# Interface mutations in a minibinder against a head-tail adaptor protein

The target was a head-tail adaptor protein from an unclassified Caudoviricetes virus.

Target sequence: MIDVAEAIDEEAVQVAWRTFAADTYSHGNLVPGAATPSTLWAMIQPASGRTMSDVPEGLRVEVALVGWSRTSVAVDNEIDYGGETYRVGWVKPWPMGNYTKFAMMKKVAA

Starting binder sequence: SPPPVFSPEEAREIVDSIRRALEREGLELSEEVLSELFEILREPGIMIFIFIDTLFGSLDLPPEESERAVRIALEEVEKVYRRKQ

This is the structural model for those sequences.
Amino acid sequence: MIDVAEAIDEEAVQVAWRTFAADTYSHGNLVPGAATPSTLWAMIQPASGRTMSDVPEGLRVEVALVGWSRTSVAVDNEIDYGGETYRVGWVKPWPMGNYTKFAMMKKVAA
Amino acid sequence: SPPPVFSPEEAREIVDSIRRALEREGLELSEEVLSELFEILREPGIMIFIFIDTLFGSLDLPPEESERAVRIALEEVEKVYRRKQ
Repeated sequence: MIDVAEAIDEEAVQVAWRTFAADTYSHGNLVPGAATPSTLWAMIQPASGRTMSDVPEGLRVEVALVGWSRTSVAVDNEIDYGGETYRVGWVKPWPMGNYTKFAMMKKVAA
Repeated sequence: SPPPVFSPEEAREIVDSIRRALEREGLELSEEVLSELFEILREPGIMIFIFIDTLFGSLDLPPEESERAVRIALEEVEKVYRRKQ
């Protein structure tokens, strides 16, 4: 049987991926957690009606890209794609299919 | 872009097979959902599987039921796909 994870593998590209340590406090100030850079194999598609129909409605307007990966991607991870940096805002793990679907929005400069 | 895997006739056959298999499991699909499923089956093969997963994920089903429905649907697709090979 052809499965969804196998389909993802055929279209996956390698992208820069960052995970983050937990935030801490120093002298009463929030210190953002350190980034751990790595790479991720993911299939990435533009946000469209057919790629986003399972994304919660309240999030859809912000989503620029949707991705699928065998790697467990988490909310607030960062991914570089096409010269831009994106923040993962939503994930849907599917354990029976051995992949995670995720939605990401362009990271806005502070 | 890659050509469609299934002819319109094959896509209709698969939709009918999925409808019947899910009805046996107690899930009746609306005509709107069946029409979208037909259109998904006209996509290149790799996108078919991803879009089926997304479609059933949009139906607001309990997670176990959604996973089962996707599995059943993909089995019906594979039956027709294997026949072509």

All structures were predicted, and every effect on binding was computed from them rather than measured.

## Binder helices 2, 3 and 4

The first variant combined F51→R in binder helix 3 with Y81→R in helix 4. The starting design had no reliable placement on the target, so neither original residue had known partners. Predicted affinity was lower. The variant could not be placed reliably either, leaving no structural explanation.

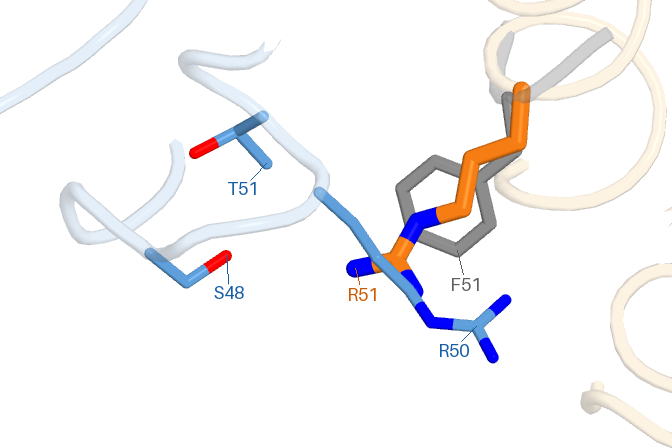
F51→R near target S48, R50 and T51, with the old side chain gray, the new one orange and target residues blue, as in all close-ups. Only one of the repeated predictions is pictured each time, with dashes for its possible hydrogen bonds; the text goes by what most predictions agree on, which may be fewer bonds.

I40→Y in helix 2 was paired with F51→W, again at positions without established contacts. This variant came out behind the starting design in the prediction, and its position on the target remained uncertain.

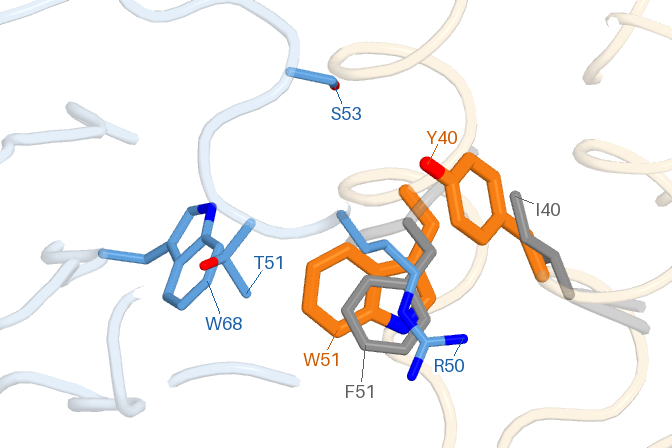
F51→W and I40→Y with target R50, T51, S53 and W68.

I46→H replaced a helix 3 residue whose partners were likewise unknown. The modelled interaction got stronger, and the variant became the parent sequence, the basis for further mutations and comparisons. A credible complex emerged, with binder H46 against target A7 and E11. Histidine, a flat ring with polar nitrogens, may have suited this border between nonpolar and acidic surface better than isoleucine.

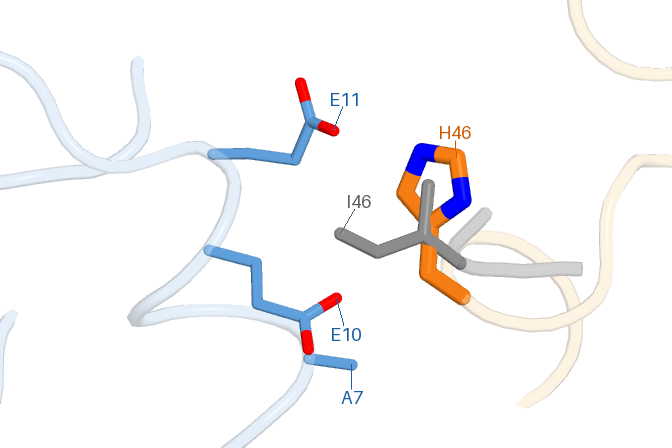
I46→H with target A7, E10 and E11.

## The hydrophobic patch and its rim

I50→F was combined with E67→H. Binder I50 had rested on target I8, M43, W68 and W94, and E67 in helix 4 on target P95. Predicted affinity rose sharply, and both mutations were carried forward. F50 covered target V4, A7, I8, M43 and W68, while H67 lay against target W94. Binder D53 also gained hydrogen bonds to target W68 and Y99. The phenyl ring probably filled the hydrophobic patch more completely, although its contribution could not be separated from that of H67.

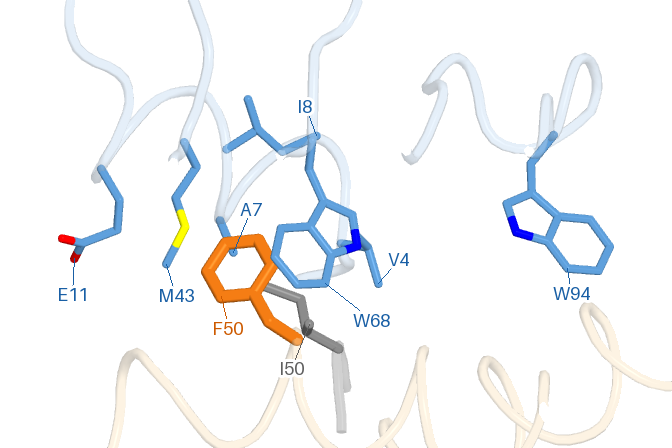
I50→F with target V4, A7, I8, M43, W68 and W94.

The next variant carried D53→V and E78→L. Binder D53 had hydrogen-bonded to target W68 and Y99 and formed a salt bridge with K92, despite lying near the like charge of target D54. Binder E78 had touched target M1 and hydrogen-bonded to its backbone. The modelled interaction became much weaker. The binder shifted, V53 settled on target W94 and M96, and L78 found no lasting partner. Neither side chain could form hydrogen bonds, and losing the D53 network plausibly let the helix slip.

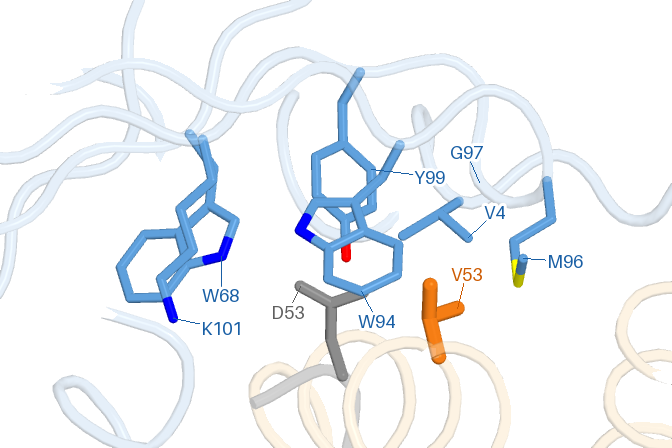
D53→V with target W68, W94, M96, Y99 and K101.

F49→I and G57→L were introduced together in helix 3. Binder F49 had contacted target I2 and A7, whereas G57 only grazed target D54 and K92. The pair fell far behind the parent sequence in the prediction. I49 added target V4 and L57 reached target W94, but binder H46 left target E11, and binder D53 lost its salt bridge. A bulky leucine may have crowded a spot where the helix passed close to the target.

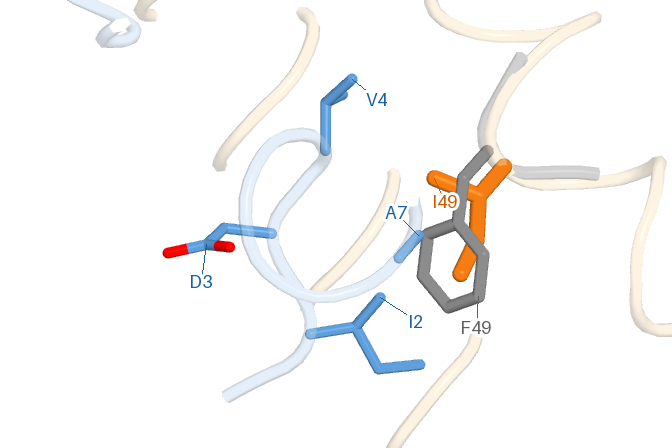
F49→I with target I2, D3, V4 and A7.

F49→V was then paired with V70→I in helix 4. Binder F49 had lain on target I2 and A7, and V70 had made only glancing contact with target V4. Predicted affinity was higher, and this variant became the parent sequence. V49 sat on target V4 and A7, I70 reached target W94, and binder E64 met target M96. Shrinking one hydrophobic side chain while lengthening another may have improved the fit. The D53 salt bridge disappeared here too, suggesting that it was dispensable.

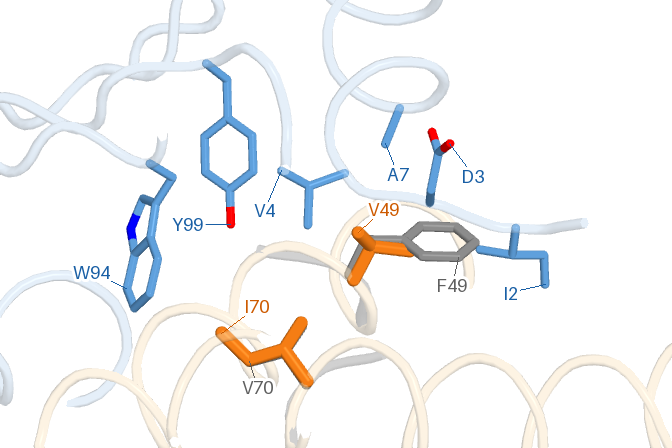
F49→V and V70→I with target I2, V4, A7, W94 and Y99.

G57→N was combined with E78→F. The backbone of binder G57 had hydrogen-bonded to target K92, while E78 had packed against target M1 and I2 and bonded to their backbone. The modelled interaction weakened. N57 touched target D54, F78 retained only target I2, and binder I70 came off target W94. As with leucine, a side chain at position 57 may have been hard to accommodate, though neither was tested alone.

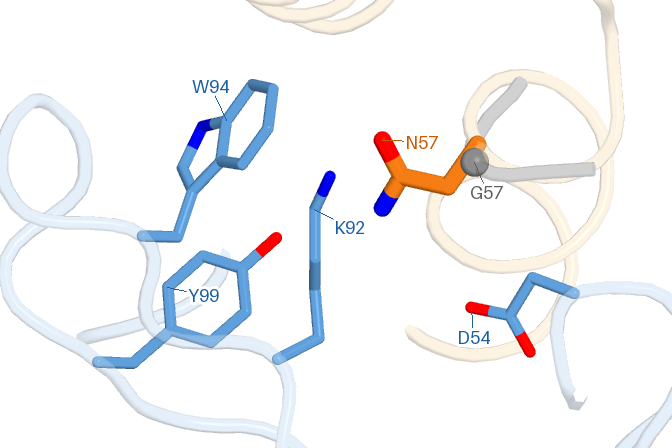
G57→N with target D54, K92, W94 and Y99.

## The pocket around target M43 and W68

F50→R was made alongside E75→D. Binder F50 had occupied the pocket formed by target A7, I8, M43 and W68, while E75 in helix 4 merely brushed target M1. Predicted affinity dropped steeply, and the binder no longer had a dependable position. The cost of burying a charge among nonpolar residues was the likely cause.

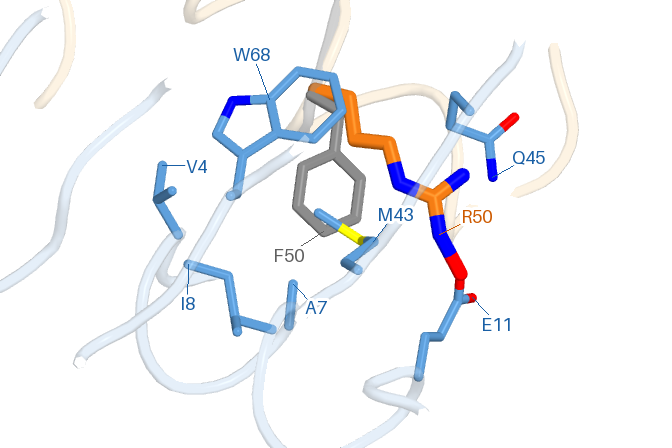
F50→R with target A7, I8, E11, M43, Q45 and W68.

Another variant joined E39→I, at a helix 2 residue marginally touching target R50, with F50→L in the same pocket. It came out far behind in the prediction. I39 remained peripheral, while L50 kept target M43 and W68 but lost A7 and I8. Leucine apparently could not span the pocket as the ring had.

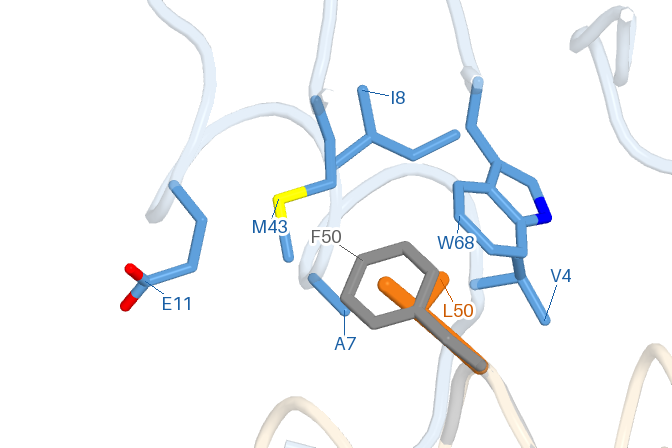
F50→L with target V4, A7, I8, M43 and W68.

F50→I restored the original pocket residue and was paired with H67→M, where the histidine had rested on target W94 and M96. The modelled interaction was much weaker. M67 kept both partners, but I50 missed target I8, and binder D53 lost its hydrogen bond to target W68. Poorer pocket filling may have loosened neighbouring contacts, although removal of the histidine could also have contributed.

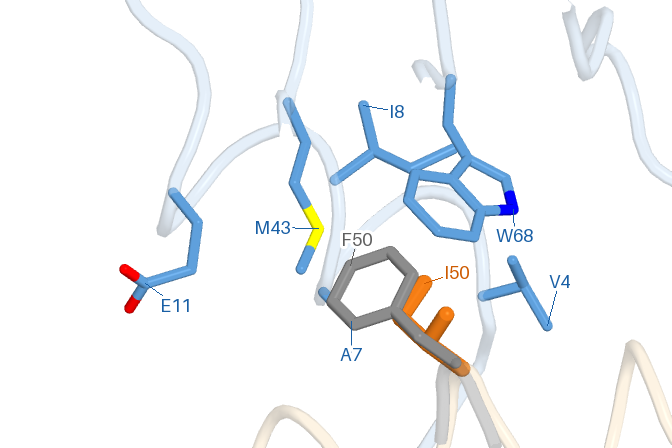
F50→I with target V4, A7, I8, M43 and W68.

F50→M, again in the pocket, was combined with E75→D at the fringe near target M1. Predicted affinity was lower, though the loss was smaller than in the other variants that replaced F50. M50 retained all the pocket contacts and added target V4, D75 had no consistent partner, and binder R71 engaged target M1 and I2. The contacts alone did not explain the decline; flexible methionine may have had the reach of phenylalanine without its rigid, flat face.

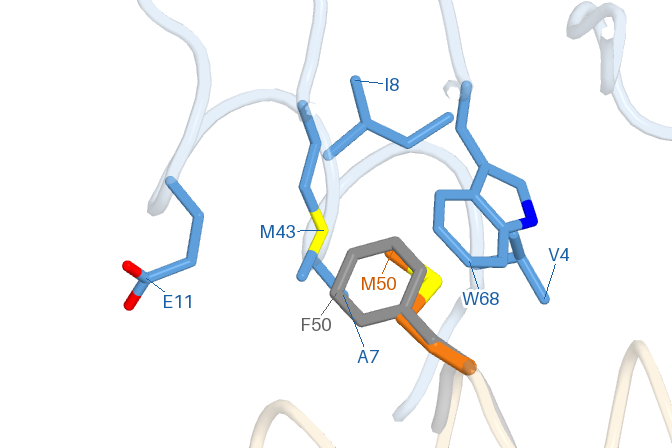
F50→M with target V4, A7, I8, M43 and W68.

## The target's N-terminus

E78→V was tested alone, replacing the binder glutamate that touched target M1 and I2 and hydrogen-bonded to their backbone. Predicted affinity was essentially unchanged, and the parent sequence was retained. V78 contacted only target I2, while binder V49 picked up target M1. The lost hydrogen bonds thus seemed to matter little, which pointed toward positions 53 and 57 as the causes of the earlier losses in variants that also changed E78.

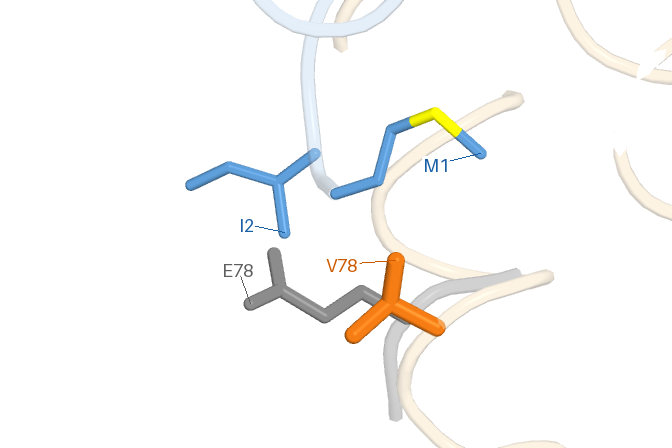
E78→V with target M1 and I2.

E43→Y was paired with L74→V. Binder E43, in the loop before helix 3, had formed a salt bridge with target R50, and L74 in helix 4 had packed against target D3. The variant finished behind the parent sequence in the prediction. Y43 lay against target R50 and hydrogen-bonded to it, whereas V74 scarcely reached target I2 and D3. The shorter valine probably left a gap, though the tyrosine may have shared responsibility.

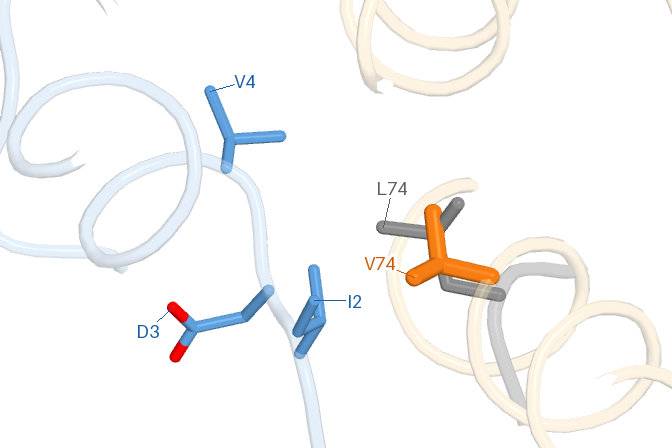
L74→V with target I2, D3 and V4.

V49→E and H67→E placed acids where binder V49 had touched target V4 and A7, and H67 had touched target W94 and M96. The modelled interaction weakened greatly, and no trustworthy complex was obtained. Both carboxylates would have faced largely nonpolar surfaces, probably giving up water without finding compensating partners.

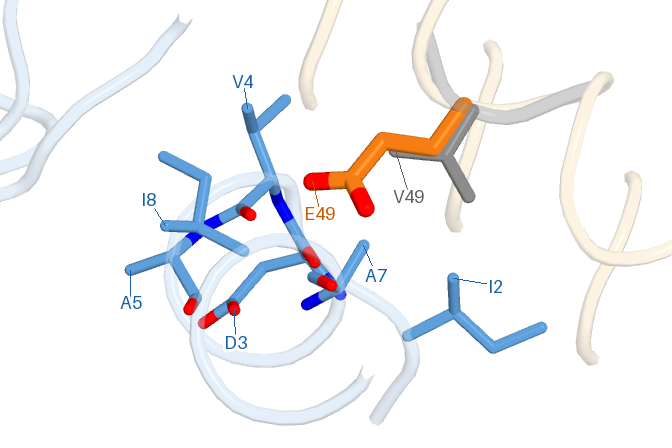
V49→E, laid onto the pose of the parent sequence, with target I2, D3, V4, A7 and I8.

## Around target R50, D54 and K92

E39→D was combined with F51→R. Binder E39 had been at the limit of contact with target R50, while F51 packed against that arginine. Predicted affinity was far lower. D39 gained a salt bridge to target R50, but binder R51 put a positive charge beside the same residue, and binder H46, T54 and I70 each lost a contact. Repulsion and the loss of the aromatic ring likely outweighed the new ion pair.

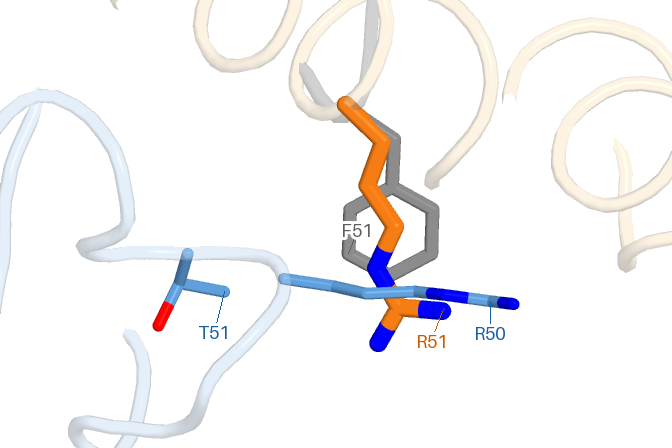
F51→R with target R50 and T51.

E43→A and P63→D changed the loop glutamate paired with target R50 and a helix 4 proline that lightly touched target W94 and M96. This variant came out ahead in the prediction and became the parent sequence. A43 made no persistent contact, while D63 formed a salt bridge with target K92. The new pairing may have been worth more than the one surrendered, particularly as an acid also suits the start of a helix, but the two mutations were not tested separately.

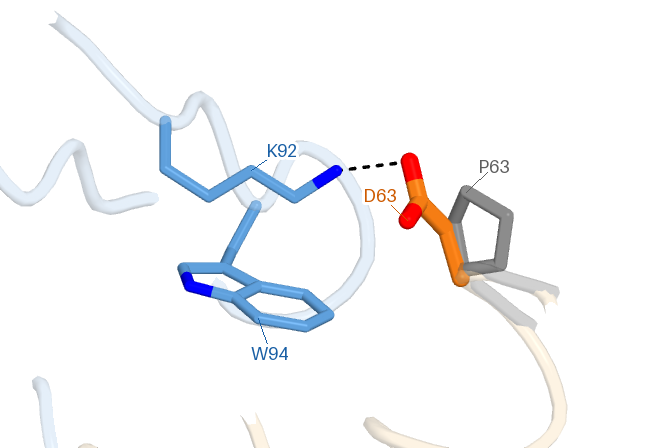
P63→D with target K92 and W94.

S58→H altered a single helix 3 residue that had sat against target S53 and D54. The modelled interaction got much weaker. H58 preserved both contacts and added a hydrogen bond to the backbone of target S53, so the contacts did not account for the loss. The ring may have been too bulky for this close approach.

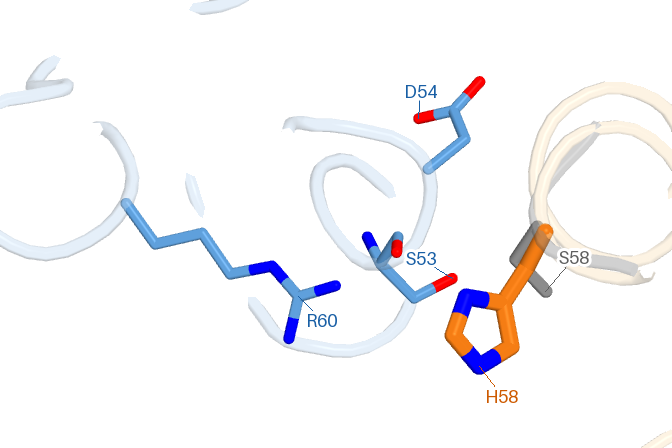
S58→H with target S53, D54 and R60.

T54→D was paired with D63→E. Binder T54 had lain along target R50, T51, M52 and S53 and hydrogen-bonded to target K101, while binder D63 had paired with target K92. Predicted affinity fell. The new aspartate gained hydrogen bonds to target M52 and S53 and a salt bridge with K101, but also approached the negative charge of target D54. Binder E63 left target K92 for W94, P95 and the M96 backbone. Repulsion, partial burial of the aspartate or the lost K92 pairing could each have offset the gains.

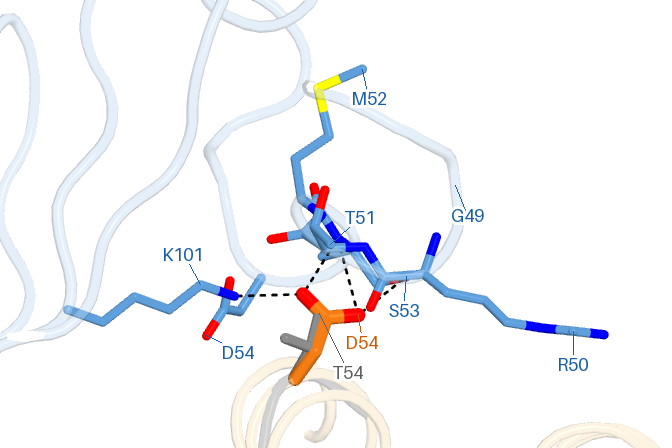
T54→D with target R50, T51, M52, S53, D54 and K101.

## The resulting interface

The best design carried E43→A, I46→H, F49→V, I50→F, P63→D, E67→H and V70→I. It had a confidently modelled interface and came out far ahead of the starting design in the prediction.

Final binder sequence: SPPPVFSPEEAREIVDSIRRALEREGLELSEEVLSELFEILRAPGHMIVFFIDTLFGSLDLPDEESHRAIRIALEEVEKVYRRKQ

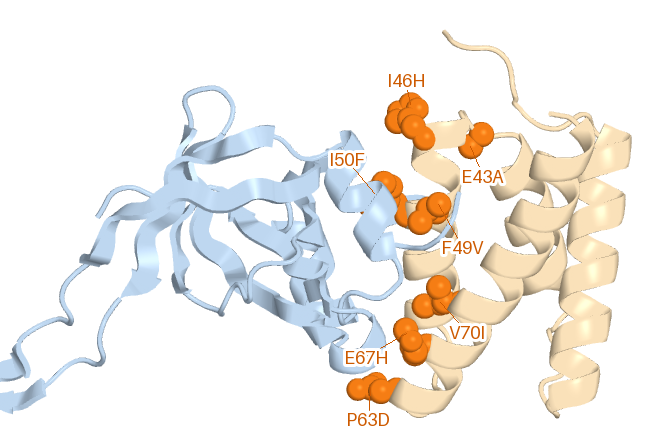
The final complex, with the target pale blue, the binder pale orange and side chains that differ from the start shown as orange spheres.

The predictions favored an interface centred on binder helix 3, with phenylalanine at position 50 filling the pocket of target A7, I8, M43 and W68. Around it, they favored histidine at 46 against target E11, a small hydrophobic residue at 49 on target V4 and A7, and an aromatic ring at 51 against target R50. Polar anchoring came from binder D53, hydrogen-bonded to target W68 and Y99, and from neutral T54, bonded to target K101. Helix 4 supported these with a short acid at 63 for target K92, histidine at 67 on target W94 and M96, and leucine at 74 on target D3, whereas position 78 tolerated valine.

Since most mutations were made in pairs, several of these preferences remained inferences. The predictions argued against charges facing the nonpolar surfaces at binder positions 49, 50 and 67, aliphatic replacements for F50, a positive charge beside target R50, and larger side chains at binder positions 57 and 58, even where these added contacts.